The site on this GST C-terminal domain-containing protein from Rotaria sordida poses a mixed chemical problem: its helices present aromatic and aliphatic side chains among charged ones. A binder must cover the greasy surface without stranding charges away from water.

Target: MGTTPQEEALVMMLCEEAHDVRAKFRALCNKPNGGSDAEKNEFLATVLGVFFKQLDALLSKQNRKFAVSDEPTVADFLLYEYIDYCLSFDDEHKLLEQYPNVQQLLQQIQELPELKEYIATTHAQVPINIKSAKFGATVIKQK

Starting 64-residue minibinder: GFNFSADDDYSDEEIIRIVYYVFGPTGVPVFLKSIDDDGDREFLIYAMKARAKKKNRERREALR

Structure prediction before any mutation:
Amino acid sequence: MGTTPQEEALVMMLCEEAHDVRAKFRALCNKPNGGSDAEKNEFLATVLGVFFKQLDALLSKQNRKFAVSDEPTVADFLLYEYIDYCLSFDDEHKLLEQYPNVQQLLQQIQELPELKEYIATTHAQVPINIKSAKFGATVIKQK
Amino acid sequence: GFNFSADDDYSDEEIIRIVYYVFGPTGVPVFLKSIDDDGDREFLIYAMKARAKKKNRERREALR
């Protein structure tokens, strides 16, 4: 409910960072072939990896249940959604496994009672990008 | 598609009021930017509606 000015500033900062990461991911997904392996690896090493390092460090310094507070904020939902989309490039989550606090945050959001079933069923069947994208315009199915 | 449940009573115009209710005025511009940028709005809109329903239930019980 009520948040402090410091918490509100952190929410805004995290959301802007998430928007920037998602925009770069989206631009890559719109390239011919949906991004080469080299382009995906560069994204993981520079854009997503730098973001994970910064986010993990922030999370490790606080004892809050979520990114800003003991209750979810809009930042937590945006972080979950956008990181989940970017992880489509992270084979077997090899990058994510290096950042345990980020991994824990995603798990906590995924396990929220009001979202758990939606994430596992309905959301899993929604494409991550619009129909014009070269990657993610259809549901990504792994065997 | 997999849009909002038919069980939801809220229109698109009401969603902004819900965001304000759930996350306060700082949440509104963040939410609007997110839904304007691409087709990512299904998850975020669902999450906000679900949080609003939970908060309404808790508020009703607190007012008994």

All structures and effects on binding here are computed predictions, not measurements. At the start, the binder's second helix runs along target Met12, Cys15 and His19, while its third lies across target Phe77, Leu115 and Tyr118. Each design makes two mutations in the running best binder.

## Design 1

With asparagine in place of Asp38 and tryptophan in place of Phe43, the design comes out behind the start in the prediction. Asp38 pairs with target Arg22, and Phe43 nestles among target Phe77, Tyr80 and Tyr118. The mutant has no reliable pose, so lost charge and crowding are only plausible causes.

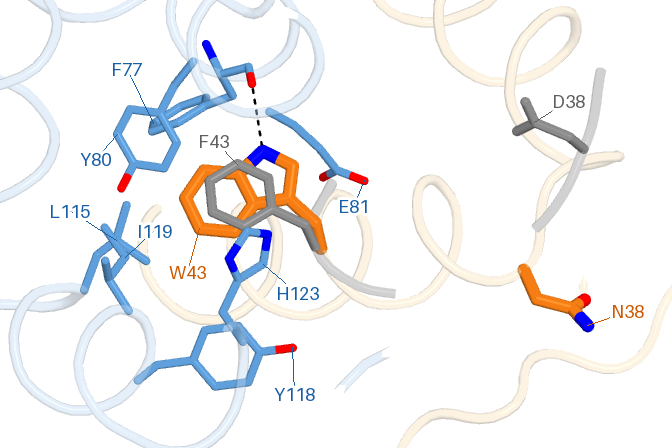
Tryptophan replaces Phe43 and asparagine replaces Asp38, with old side chains gray, new ones orange, and target residues including Phe77, Tyr80 and Tyr118 blue. In every panel, a dashed line is a polar contact in that particular model; the description keeps to bonds found in a majority of the models.

## Design 2

Methionine in place of Val30, with aspartate in place of Tyr46, is computed to be strongly unfavorable. Val30 touches target Cys15 and Val74; Tyr46 covers target Leu115 and Tyr118. The new arrangement is uncertain, but a carboxylate probably substitutes poorly for that aromatic cover.

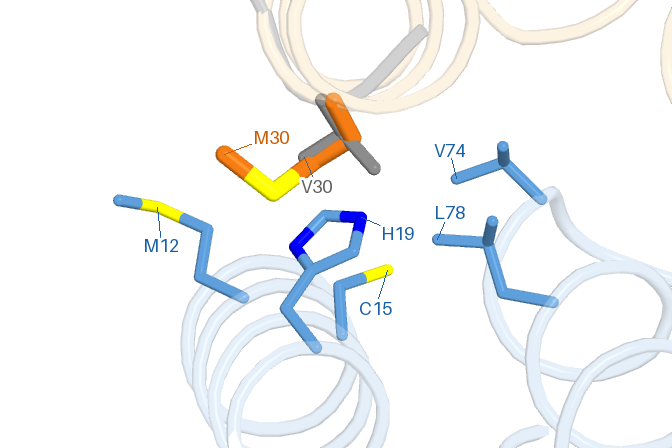
Methionine replaces Val30 near target Cys15 and Val74.

## Design 3

Glutamate in place of Asp38 and proline in place of Ala50 make the design far less likely to bind, by the model. No dependable pose emerges. Ala50 sits well inside the third helix, against target Glu114, where proline could break the helical hydrogen bonding.

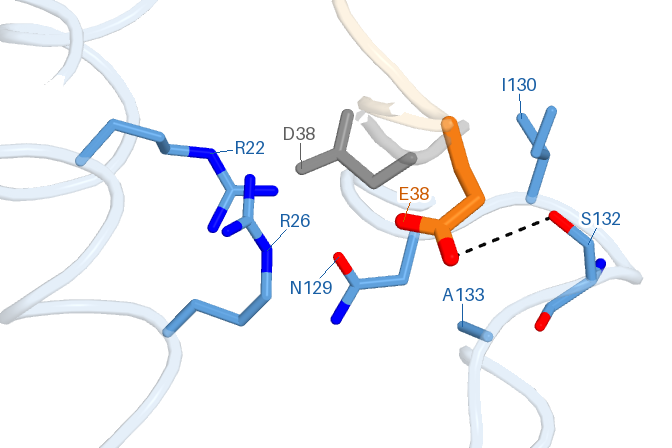
Glutamate replaces Asp38 near target Arg22 and Arg26.

## Design 4

Arginine in place of Lys33, with proline in place of Glu42, is computed to be favorable. Lysine merely rests against target His19; arginine's broad guanidinium group adds a hydrogen bond there and a salt bridge to target Asp20. Pro42 loses a backbone hydrogen bond to target Tyr118 but still touches target Val126, and it starts the third helix, where proline is usually comfortable. Binder Asp38 also gains a hydrogen bond to target Tyr82. Either mutation could be responsible, and both enter the running best.

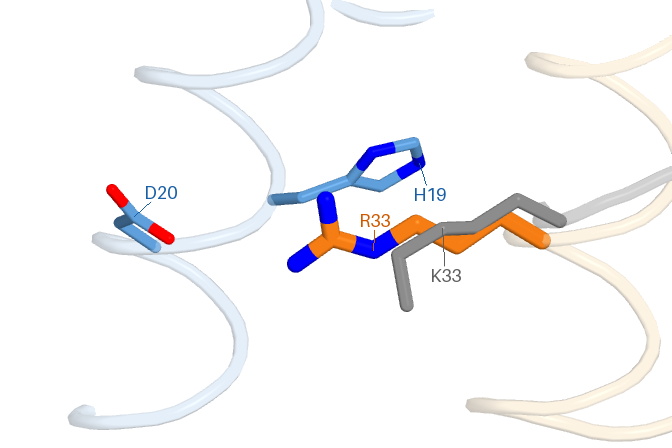
Arginine replaces Lys33 beside target His19 and Asp20.

## Design 5

Given isoleucine in place of Phe23 and methionine in place of Asp38, the design falls far behind in the prediction. Phe23, on the first helix, meets target Val74 and Phe77, while Asp38 now bridges target Arg22 and Arg26. Neither replacement holds a steady contact, and the binder shifts, pulling its Thr26 and Val30 off their partners.

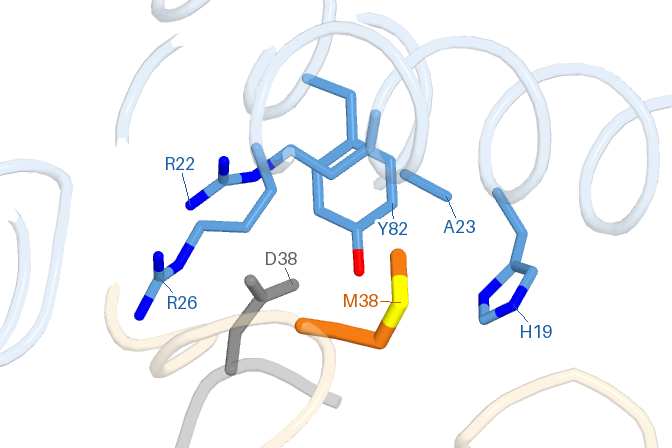
Methionine replaces Asp38 near target Arg22, Arg26 and Tyr82.

## Design 6

Leucine in place of Phe43 and alanine in place of Lys54 are together computed to be unfavorable. Leucine stays in the pocket but misses target Phe77 and His123, suggesting it fills the space less well. Alanine gives up lysine's contact with target Glu114.

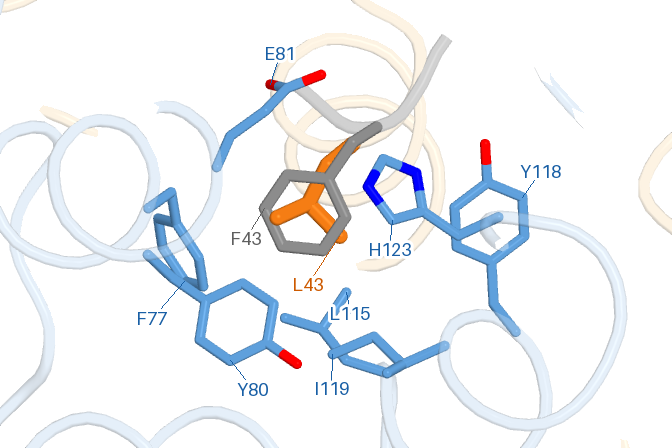
Leucine replaces Phe43 among target Phe77, Tyr80, Tyr118 and His123.

## Design 7

With isoleucine in place of Val30 and lysine in place of Ala47, binding is far less likely, by the model. Ala47 lies against target Phe77 and Leu115, where a long, charged side chain probably cannot fit. With no trustworthy pose, the extra bulk at binder position 30 remains a suspect too.

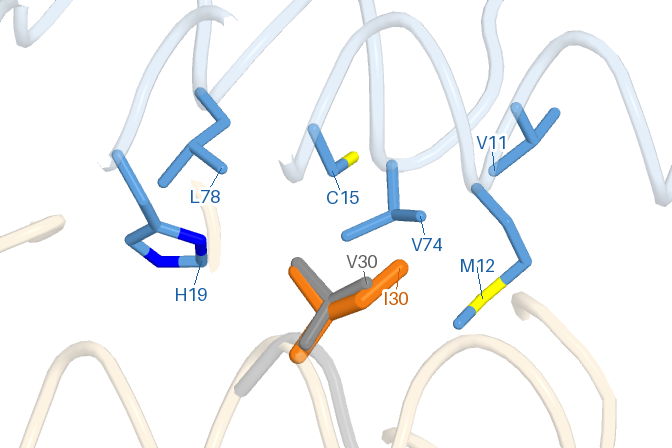
Isoleucine replaces Val30 near target Cys15 and Val74.

## Design 8

Valine in place of Thr26 and isoleucine in place of Arg41 put the design far ahead in the prediction. Valine trades threonine's hydroxyl for a methyl, which should suit nonpolar target Val11 and Met12, and it also reaches target Glu8. In the binder's loop, Arg41 lies against target Glu81 but close to target Arg22. Isoleucine only grazes the target, so any benefit there may be relief from repulsion. Binder Phe31 and Leu44 gain contacts with target Val74 and Leu78, respectively. Both mutations join the running best, their contributions unseparated.

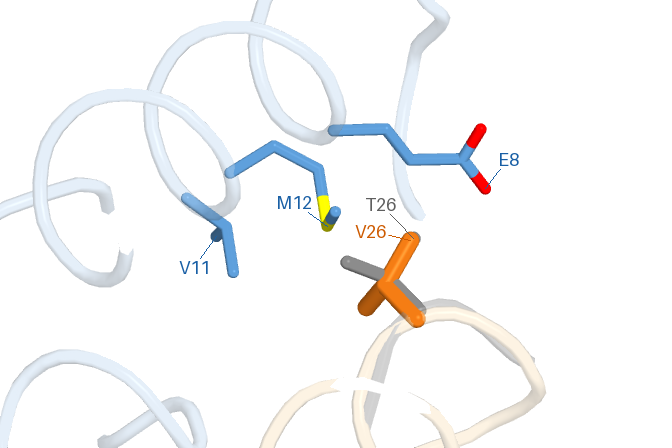
Valine replaces Thr26 beside target Glu8, Val11 and Met12.

## Design 9

Lysine in place of Leu44, alongside glutamate in place of Ala47, is computed to be highly unfavorable. The original pair covers target Phe77, Leu78 and Leu115. The mutant cannot be placed with confidence, but burying charges on that patch would presumably be costly.

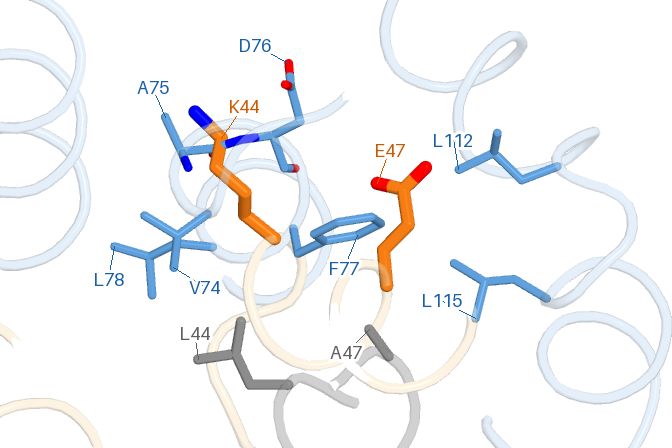
Lysine replaces Leu44 and glutamate replaces Ala47, laid onto the earlier pose near target Phe77, Leu78 and Leu115.

## Design 10

Tryptophan in place of both Phe31 and Arg33 leaves the design much less likely to bind, by the model. The salt bridge to target Asp20 disappears, and binder position 31 exchanges target Val74 for Cys15, Glu16, His19 and Leu78. These new contacts accompany a shifted pose in which binder Val26 leaves target Val11 and Met12.

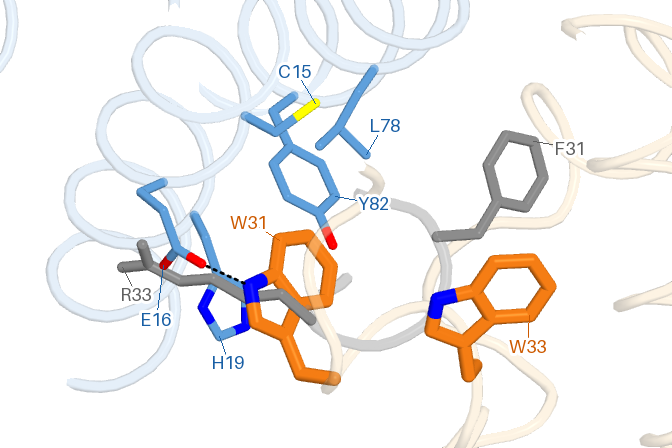
Tryptophans replace Phe31 and Arg33 near target Cys15, Glu16 and His19, with the old binder laid onto the new pose.

## Design 11

Carrying alanine in place of Val22 and glutamate in place of Asp37, the design comes out behind in the prediction. Binder position 22 has no stable contact either way, and the longer glutamate gains a salt bridge to target Arg26. Farther off, binder Arg51 loses its bridge to target Glu71. The local contacts do not explain this result.

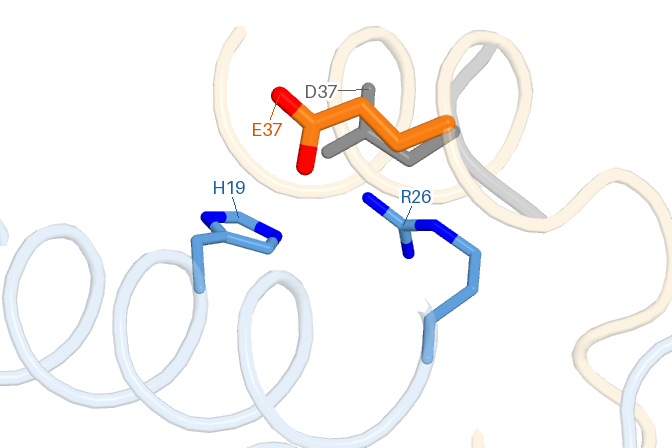
Glutamate replaces Asp37 near target His19 and Arg26.

## Design 12

Alanine in place of Val26, with asparagine in place of Asp37, is computed to be unfavorable. Alanine only brushes target Val11 and Met12, which suggests that size matters here as well as hydrophobicity. Asn37 gains a backbone hydrogen bond to target Arg26, without rescuing the design.

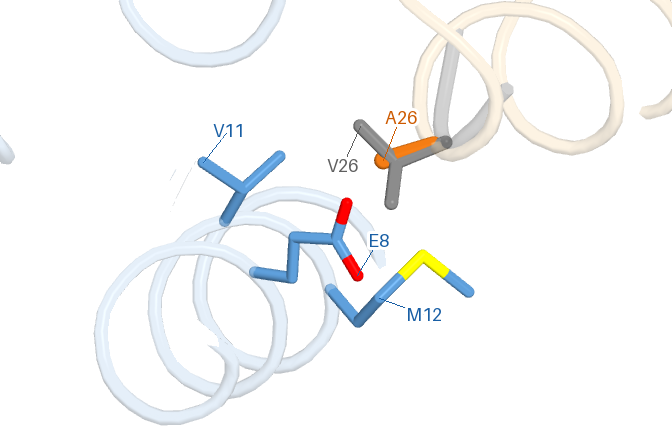
Alanine replaces Val26 near target Glu8, Val11 and Met12.

## Design 13

Glutamate in place of Pro42 and methionine in place of Arg51 send the design far behind in the prediction. Methionine still touches target Phe77 and Glu114 but cannot reproduce arginine's salt bridges to target Glu71 and Glu114, a likely cost. The restored Glu42 scarcely reaches target Val126.

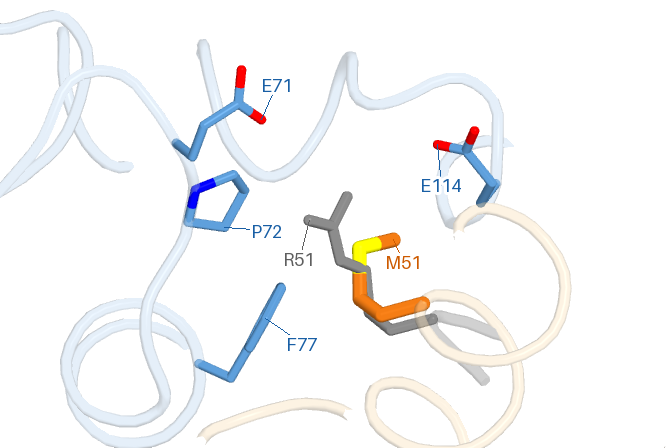
Methionine replaces Arg51 near target Glu71, Phe77 and Glu114.

## Design 14

A binder with tryptophan in place of Phe43 and histidine in place of Arg51 is far less likely to bind, by the model. Tryptophan keeps most pocket contacts and hydrogen-bonds to target His123. The shorter, mostly neutral histidine hydrogen-bonds to target Glu114 but loses both salt bridges, again suggesting that charge matters there.

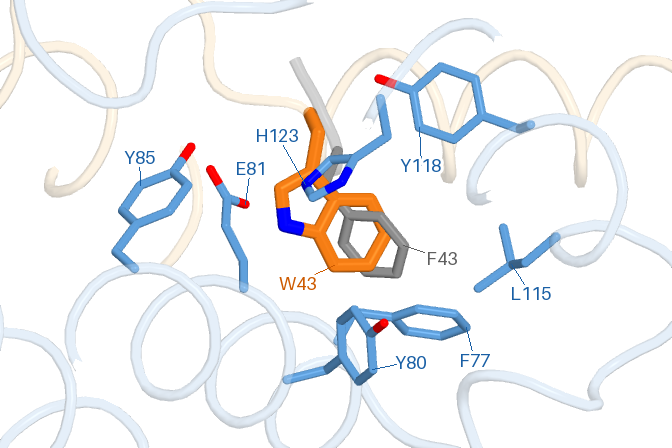
Tryptophan replaces Phe43 among target Phe77, Tyr80, Tyr118 and His123.

## Design 15

Glycine in place of Arg33, plus leucine in place of Tyr46, is computed to be very unfavorable. Glycine forfeits the bridge to target Asp20 and may loosen the second helix. Leucine keeps target Tyr118 but loses target Leu115, and the binder changes position.

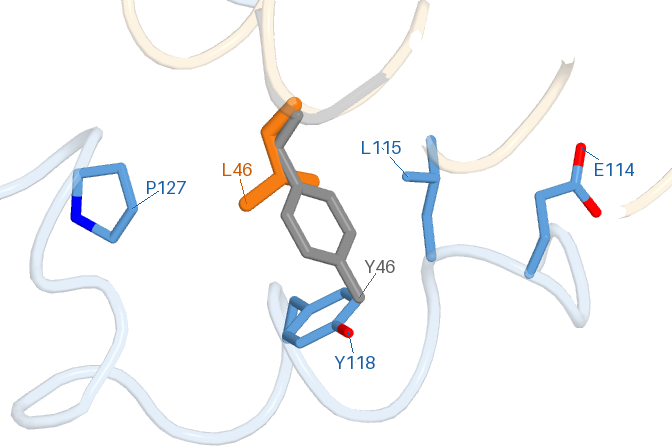
Leucine replaces Tyr46 near target Leu115 and Tyr118.

## Design 16

With tryptophan in place of Phe23 and alanine in place of Pro42, the design comes out behind in the prediction. Tryptophan reaches the same partners as phenylalanine, while alanine loses target Val126. Binder Phe43 and Leu44 lose their backbone hydrogen bonds to target Glu81, so proline may help position the start of this helix.

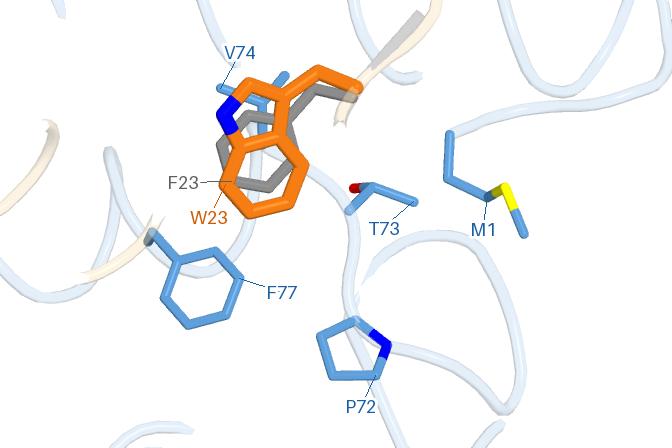
Tryptophan replaces Phe23 beside target Thr73, Val74 and Phe77.

## What the predictions favor

The overall best is design 8, far ahead of the start in the prediction and with a confidently modelled interface. It carries Val26, Arg33, Ile41 and Pro42.

Final sequence: GFNFSADDDYSDEEIIRIVYYVFGPVGVPVFLRSIDDDGDIPFLIYAMKARAKKKNRERREALR

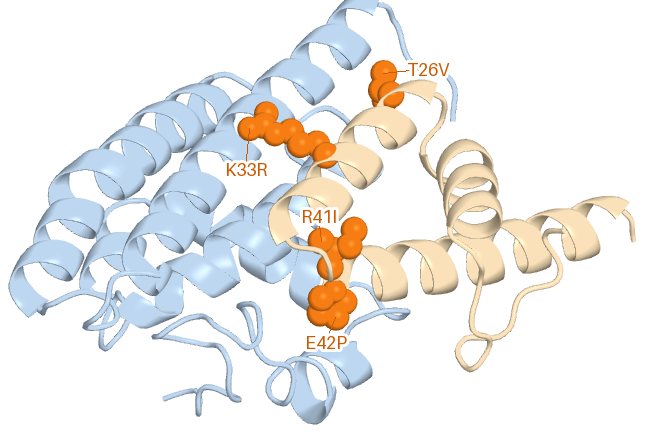
The final complex shows the target in pale blue and the binder in pale orange, with mutated side chains as orange spheres.

Because the mutations come in pairs, preferences at single positions are inferences. The predictions favor a nonpolar binder core around target Val74, Phe77 and Leu115: phenylalanine at 23, 31 and 43, leucine at 44, tyrosine at 46 and a small alanine at 47. Binder valines at 26 and 30 extend this surface to target Met12 and Cys15.

At the rim they favor complementary charges: binder Arg33 for target Asp20, binder Asp38 for target Arg22 and Arg26, and binder Arg51 for target Glu71 and Glu114. An uncharged residue appears to suit binder position 41, and proline suits 42. They argue against charges in the core, proline in mid-helix, enlarging the interface phenylalanines to tryptophan, and trading rim salt bridges for nonpolar contact.